The target is a DUF6894 domain-containing protein from Bradyrhizobium, and the sequence used here may be just one domain of it. The binder is a nanobody.

Target sequence: MKRYYFDIRDGSHFIRDNEGAELSNIESAREEATTALSEMAREWVRGRPQHRMAVEVRDDHGPILEASFSFVIKACAT

Starting nanobody: EVQLVESGGGLVQAGGSLRLSCVASGITKGSGMMAWYRQPPGNERDWVATIFRTFKSRADSVKGRFTVSRDNAKNTLYLQMNSLEPEDTATYYCWDYFRDIWGQGTLVTVSS

A model of the two together, with the target as the first chain:
């Protein structure tokens, strides 16, 4: 078990995880990050502007990995 | 339409406890990122706690006394408040970050 922290980036907004969660290993942290990112992406499709979002994973030694997603809708010009 | 309804506020003596609830209606699975804010009388809204999946954060002023949790099956967000102090007196609001929707608020008054 190791403590991992999951910071959220949503365009210019940053939401720091100051408590973290205890997970078995880095693979578990990666799975949590990608799952969280999937939920964020689903909510954005429902009514938010398109832009980059990310889940940045840290441990007590610093950043480990980042999962990110960008979604863009462009109108086709005539 | 998504709506948030807070409940559980009231008058309590210092040192007491209250549990606030925020029920989300019109929402489906994956309840999103939720937060508690409070607005003391005559002051601006202050952040209290945030929860998203396994991620939790609390303001330093409530750490060790307040606990945020939720039941996704009931679409309900909770704030357990222990060791209440008069400075905790405020209207408490729940907020859905992704939808940018606020509840109506529930008043908590802590008497000395």
């Amino acid at each position: 078990m190791k403590r991992y922290y999951f910071d959220i980036r949503d365009g210019s907004h940053f939401i720091r995880d100051n408590e973290g969660a205890e997970l078995s290993n880095i693979e578990s942290a990666r799975e949590e990050a990608t799952t969280a990112l999937s939920e964020m992406a689903r909510e954005w499709v429902r009514g938010r502007p398109q832009h980059r979002m990310a889940v940045e994973v840290r441990d007590d030694h610093g950043p480990i990995l980042e999962a990110s997603f960008s979604f863009v809708i462009k109108a086709c010009a005539t | 339409e998504v709506q948030l309804v807070e409940s559980g506020g009231g008058l309590v003596q210092a040192g007491g406890s209250l549990r606030l609830s925020c029920v989300a209606s019109g929402i489906t699975k994956g309840s999103g990122m939720m937060a508690w804010y409070r607005q003391p009388p005559g002051n601006e809204r202050d952040w209290v706690a945030t929860i998203f999946r396994t991620f939790k954060s609390r303001a330093d002023s409530v750490k060790g006394r307040f606990t945020v949790s939720r039941d996704n099956a009931k679409n309900t967000l909770y704030l357990q408040m222990n060791s209440l102090e008069p400075e905790d007196t405020a209207t408490y609001y729940c907020w859905d970050y992704f939808r940018d929707i606020w509840g109506q608020g529930t008043l908590v008054t802590v008497s000395s």

The site on the target combines a helical face (E32, T35, A36, E39, M40, E43), neighbouring strands (F6, I8, D10, H13, I15, A21) and a loop from R16 to E19. Numbering runs sequentially along each chain rather than following an antibody scheme.

All structures and binding effects here come from computation, not experiment. Each mutant is made from the best design so far, the incumbent, and compared with it. Mutations are always in the nanobody, and their partners are labelled as target residues.

## Positions 52, 54 and 100

F52→K/T54→Y/D100→H is predicted to weaken binding greatly. In CDR2, F52 rests on target I8, A36 and M40, a nonpolar patch that probably suits a charged lysine poorly. T54 and CDR3's D100 only graze the target. The mutant has no reliable pose, so its contacts cannot be compared, and the starting design stays.

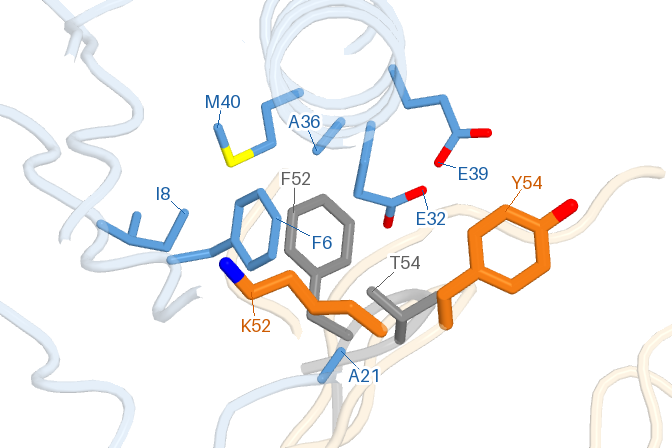
F52→K/T54→Y near target I8, E32, A36 and M40, with old side chains gray, new ones orange and target residues blue. Only one of the repeated predictions is pictured each time, with dashes for its possible hydrogen bonds; the description keeps to bonds found in a majority of the models.

## Positions 28 and 53

T28→D/R53→T ranks worse. T28 in CDR1 hardly reaches the target, whereas R53 in CDR2 forms salt bridges with target E32 and E39. A short, neutral threonine cannot replace them, which may explain the result, though the mutant's placement is uncertain.

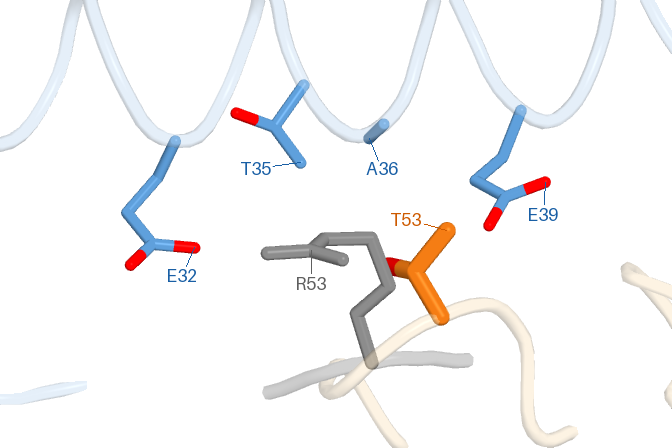
R53→T beside target E32, T35, A36 and E39.

## Positions 55 and 99

With F55→Y/R99→Y, computed binding goes down. F55 in CDR2 lies against target F6, I8, E32 and A36, and R99 in CDR3 pairs with target E43. The mutations add a hydroxyl to a largely nonpolar contact and remove a complementary charge. Either could matter, and no dependable pose emerges to distinguish them.

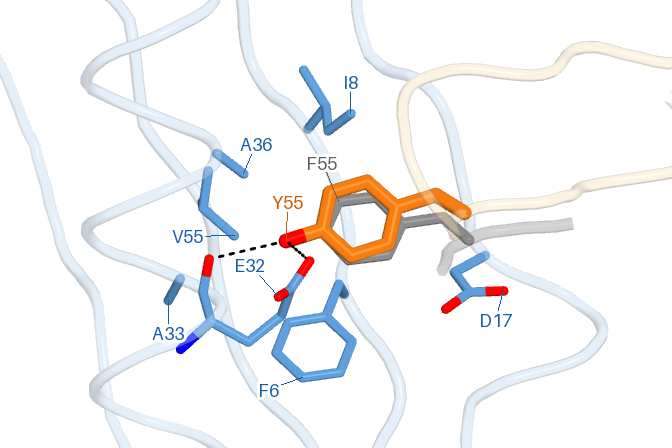
F55→Y among target F6, I8, E32 and A36.

## Positions 55 and 56

F55→M/K56→R is predicted to strengthen binding. The flexible methionine gives up the ring's contacts and lies against target D17. Next door, arginine only brushes the target's D17–E19 stretch, much as lysine did. These contacts do not explain the gain, but the pair becomes part of the incumbent.

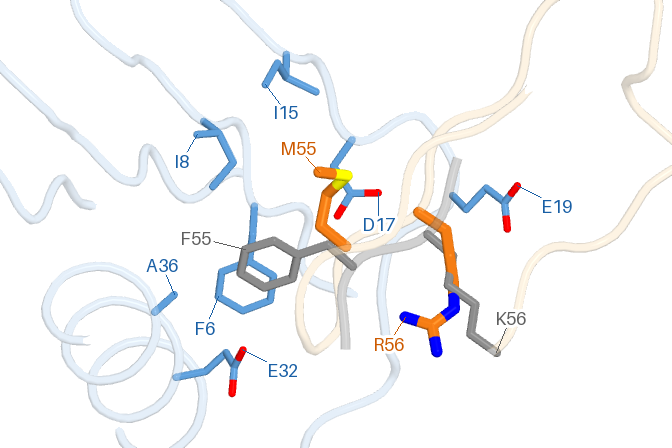
F55→M/K56→R with target F6, I8, D17 and E19.

## Positions 31 and 54

The mutant S31→T/T54→V ranks better. In the incumbent, T54 hydrogen-bonds to target E32. Valine, similar in shape but nonpolar, loses that bond and nestles against target F6, A21 and E32. In CDR1, position 31 trades contact with target E43 for a faint touch on E39, and CDR3's Y97 loses a hydrogen bond to target H13. The added nonpolar packing plausibly outweighs these losses, although neither mutation is tested alone. Both are carried forward.

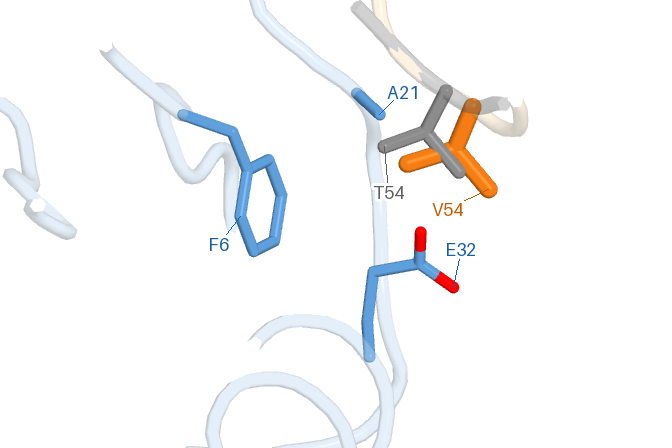
T54→V against target F6, A21 and E32.

## Positions 55 and 58

M55→K/R58→Y makes the modelled interaction much weaker. K55 touches target F6 and D17 without forming a salt bridge. In CDR2, Y58 still lies on target E19 but lacks the arginine's salt bridge and backbone hydrogen bond to it. V54 also leaves target F6 and A21, and S57 loses its bond to target N18, suggesting that much of the loop is disturbed.

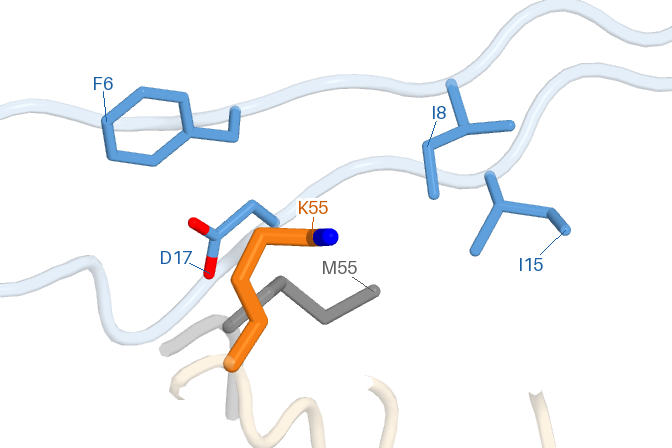
M55→K near target F6, I8, I15 and D17.

## Positions 53 and 56

R53→K/R56→K is predicted to be harmful, although both charges are preserved. K53 keeps the salt bridge to target E39 but not to E32, while position 56 remains peripheral. Arginine's broad guanidinium group probably spans the gap between these glutamates better than lysine's amine can.

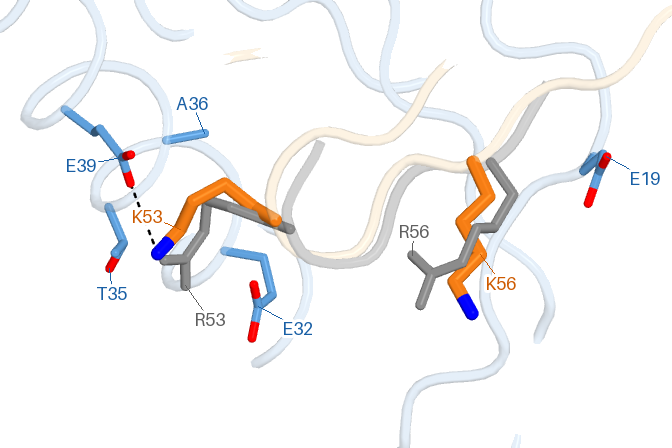
R53→K/R56→K with target E19, E32 and E39.

## Positions 52 and 58

Computed binding falls with F52→W/R58→Y. Tryptophan covers the same target residues as phenylalanine (I8, A36, E39, M40), so its bulk reaches no new partner. Y58 again forfeits the salt bridge to target E19, and R99 loses its own to target E43. Framework residue K63 gains a hydrogen bond to the backbone of target N18, apparently too little to compensate.

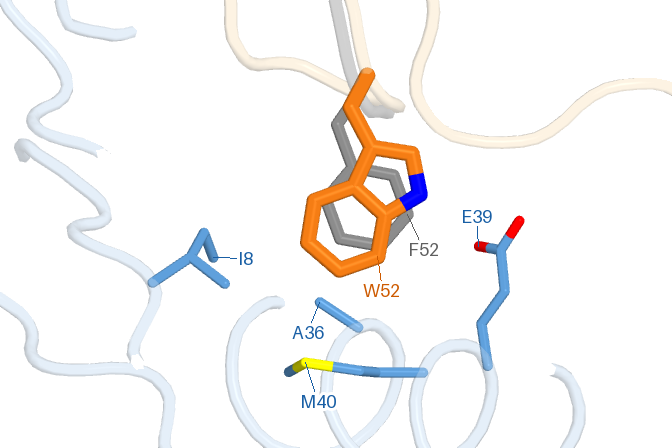
F52→W over target I8, A36, E39 and M40.

## Positions 53 and 57

R53→H/S57→Q ranks far worse. Histidine, shorter and mostly neutral, offers a hydrogen bond to target E39 in place of the salt bridges to E32 and E39. Q57 keeps serine's bond to the backbone of target R16, but swaps the one to N18 for contact with D17. Lost charge pairing is a likely contributor.

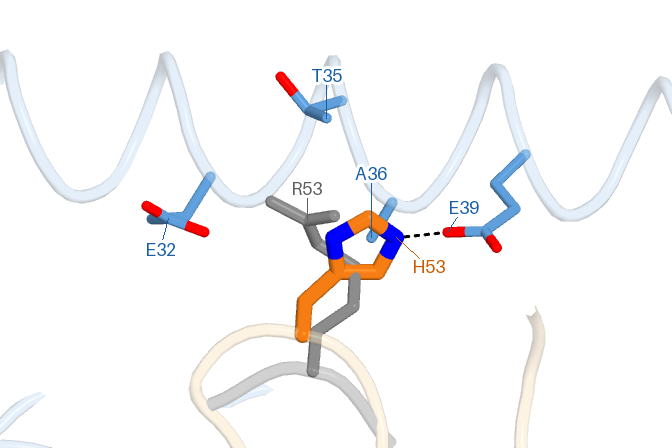
R53→H facing target E32, T35, A36 and E39.

## Positions 58 and 97

R58→H/Y97→R is predicted to weaken binding. R97 turns tyrosine's hydrogen bond with target D10 into a salt bridge and touches target H13 and I15. H58, however, loses hold of target E19, keeping only the backbone bond to N18. A new salt bridge does not guarantee a net gain.

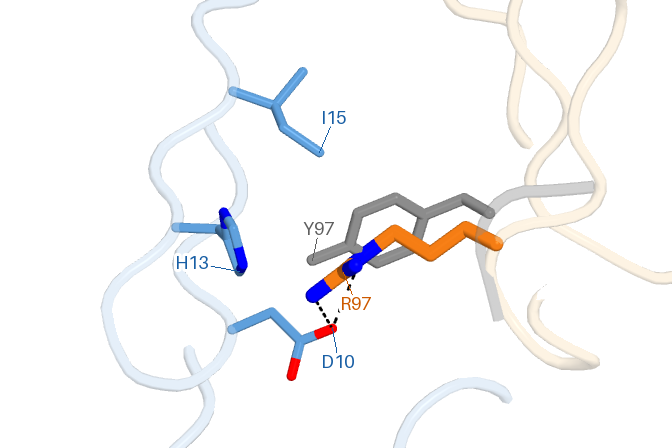
Y97→R beside target D10, H13 and I15.

## Positions 32 and 99

G32→P/R99→K leaves computed binding about the same. Proline has no backbone NH, and the hydrogen bond from CDR1's G32 to target E39 disappears, as does F52's contact with that residue. K99 keeps the salt bridge to target E43 and avoids the arginine's close approach to the like-charged target R46. These effects may cancel, and the incumbent is retained.

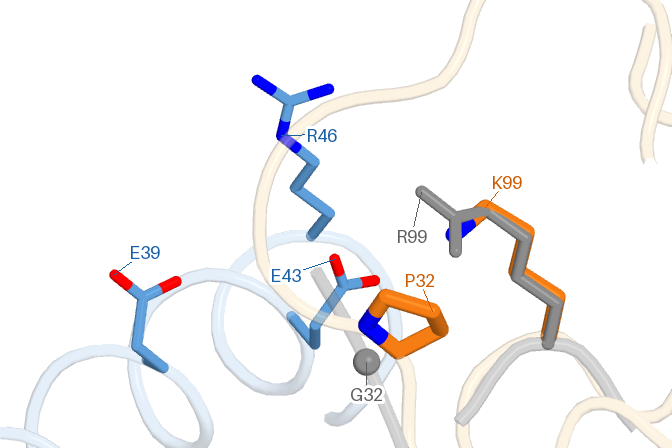
R99→K/G32→P near target E39, E43 and R46.

## Positions 32 and 52

With G32→I/F52→W, the modelled interaction gets far weaker. I32 replaces the backbone bond with packing against target E39 and E43, while W52 hydrogen-bonds to target E39. As in the earlier tryptophan mutant, R99 loses its salt bridge to target E43, hinting that extra bulk here unsettles the fit along the helix.

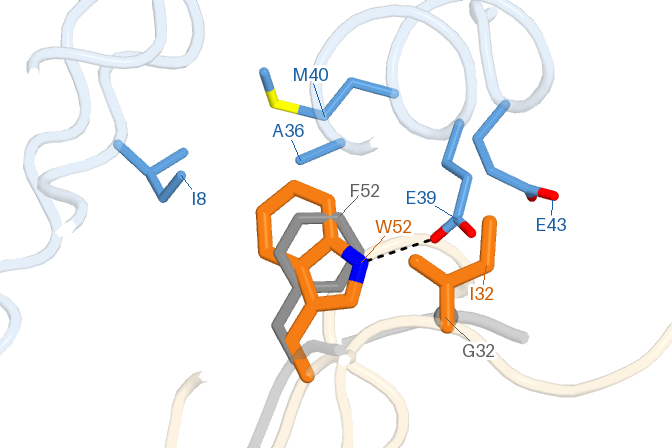
F52→W/G32→I against target A36, E39, M40 and E43.

## Positions 32, 33 and 52

G32→P/M33→I/F52→L ranks worse. P32 now leans on target E39, M40 and E43, and CDR3's F98 reaches target M53. But I33 keeps target I15 while losing I8, and L52 retains only target I8, leaving the helix altogether. Thinner coverage of the nonpolar patch is a reasonable explanation.

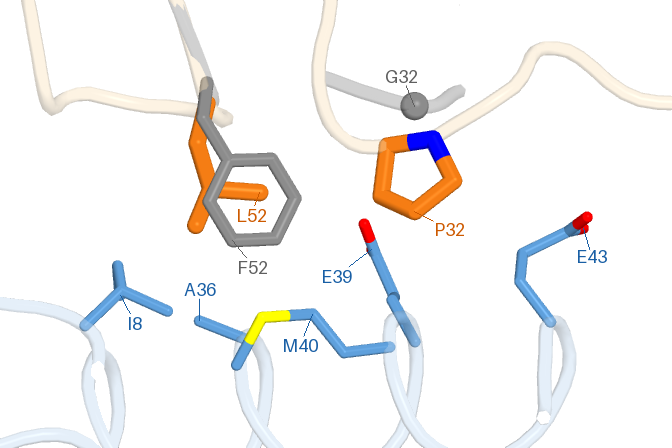
F52→L/G32→P with target I8, A36, M40 and E43.

## Positions 52, 58 and 99

F52→Y/R58→Y/R99→K is predicted to be helpful. Y52 preserves the ring's packing on target I8, A36 and M40 and adds hydrogen bonds to the backbone of A36 and M40. Y58 replaces the salt bridge to target E19 with a hydrogen bond, and K99 holds target E43 without crowding R46. T50 and M55 gain contact with target I15 as Y97 loses it, and K63 bonds to target N18 as S57 lets go.

Y58 and K99 have both appeared in mutants that did not improve, so Y52 is a tempting explanation, but it is never isolated. All three mutations enter the incumbent.

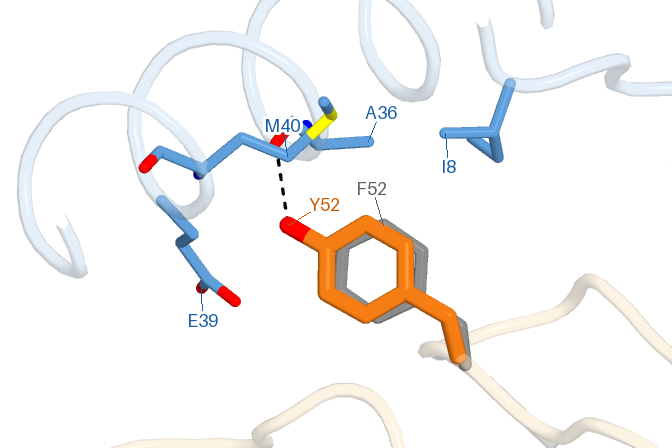
F52→Y over target I8, A36, E39 and M40.

## Positions 53 and 97

R53→K/Y97→F sends computed binding sharply down. In this incumbent, Y97 hydrogen-bonds to target D10 and H13, which phenylalanine's side chain cannot do. Lysine at 53 has previously failed to engage target E32. Both losses are plausible, but the mutant's pose is too uncertain to confirm them.

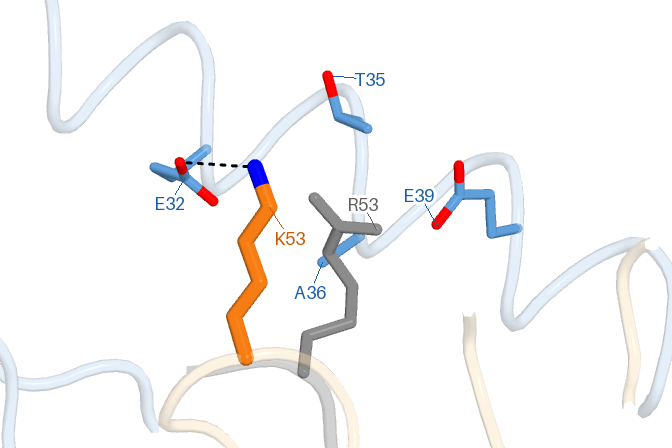
R53→K near target E32 and E39.

## Positions 53 and 57 again

R53→K/S57→N is predicted to be very harmful. It alters both the arginine that bridges target E32 and E39 and the small serine bonded to the backbone of target R16. No trustworthy pose results, though the outcome fits the other substitutions at 53.

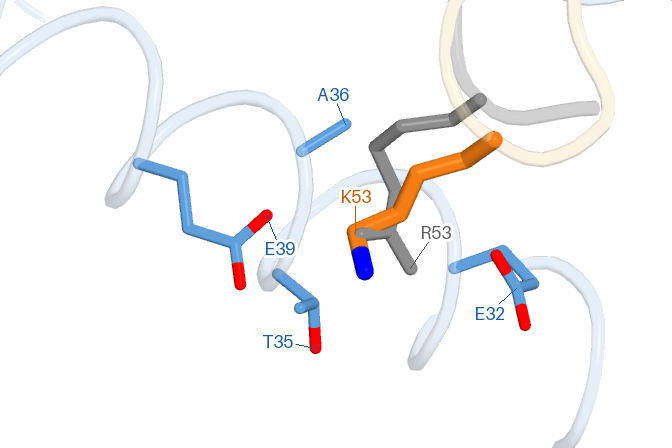
R53→K alongside target E32, T35, A36 and E39.

## Positions 54 and 57

V54→W/S57→Q ranks much worse. Valine sits among target F6, A21 and E32, where tryptophan may simply be too large, and glutamine lengthens the side chain facing target R16. Crowding remains a guess, since the model cannot place this mutant with confidence.

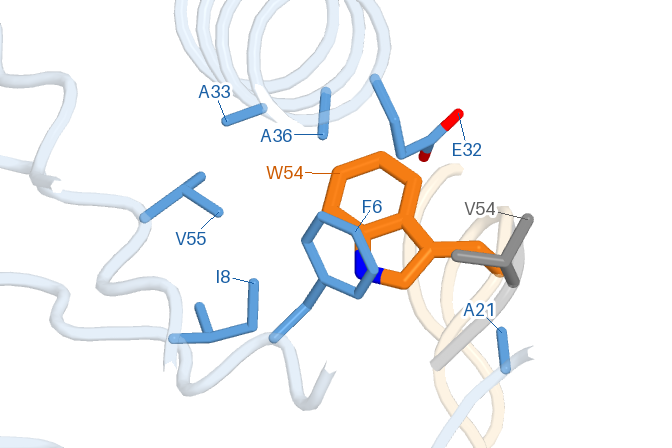
V54→W, laid onto the incumbent's pose, among target F6, A21 and E32.

## What the target wants

The best design carries S31→T/F52→Y/T54→V/F55→M/K56→R/R58→Y/R99→K. It ranks far better than the start, and its interface is predicted with confidence.

Final nanobody: EVQLVESGGGLVQAGGSLRLSCVASGITKGTGMMAWYRQPPGNERDWVATIYRVMRSYADSVKGRFTVSRDNAKNTLYLQMNSLEPEDTATYYCWDYFKDIWGQGTLVTVSS

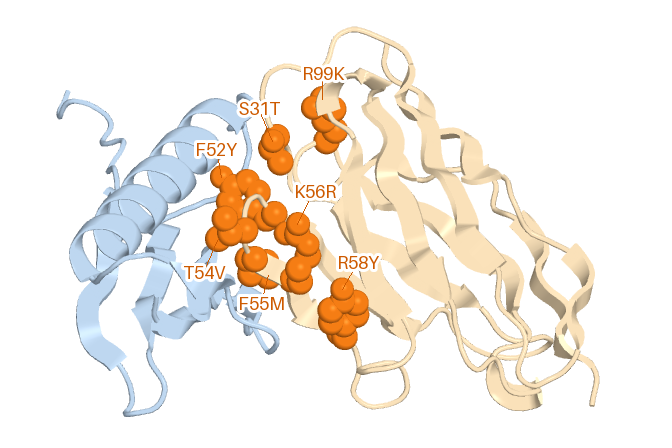
The final complex, with the target pale blue, the nanobody pale orange and side chains that differ from the start as orange spheres.

The predictions favor an interface centred on CDR2. They want arginine at 53, spanning target E32 and E39, and a ring at 52 over target I8, A36 and M40, with tyrosine also reaching the helix backbone. Compact, nonpolar V54 and flexible M55 cover the area around target F6, while M33 covers target I8 and I15. Along the target's R16–E19 loop, the favored design uses a small hydrogen-bonding serine at 57 and tyrosine at 58, though the latter's benefit depends on its companions. In CDR3, it keeps Y97's hydroxyl for target D10 and H13, F98's ring on target M40, and a positive charge at 99 for target E43.

The predictions argue against replacing R53, even with lysine, against lysine, leucine or tryptophan at 52, and against large side chains at 54 or longer ones at 57. Because every mutant combines mutations, these preferences are inferred from patterns rather than established residue by residue.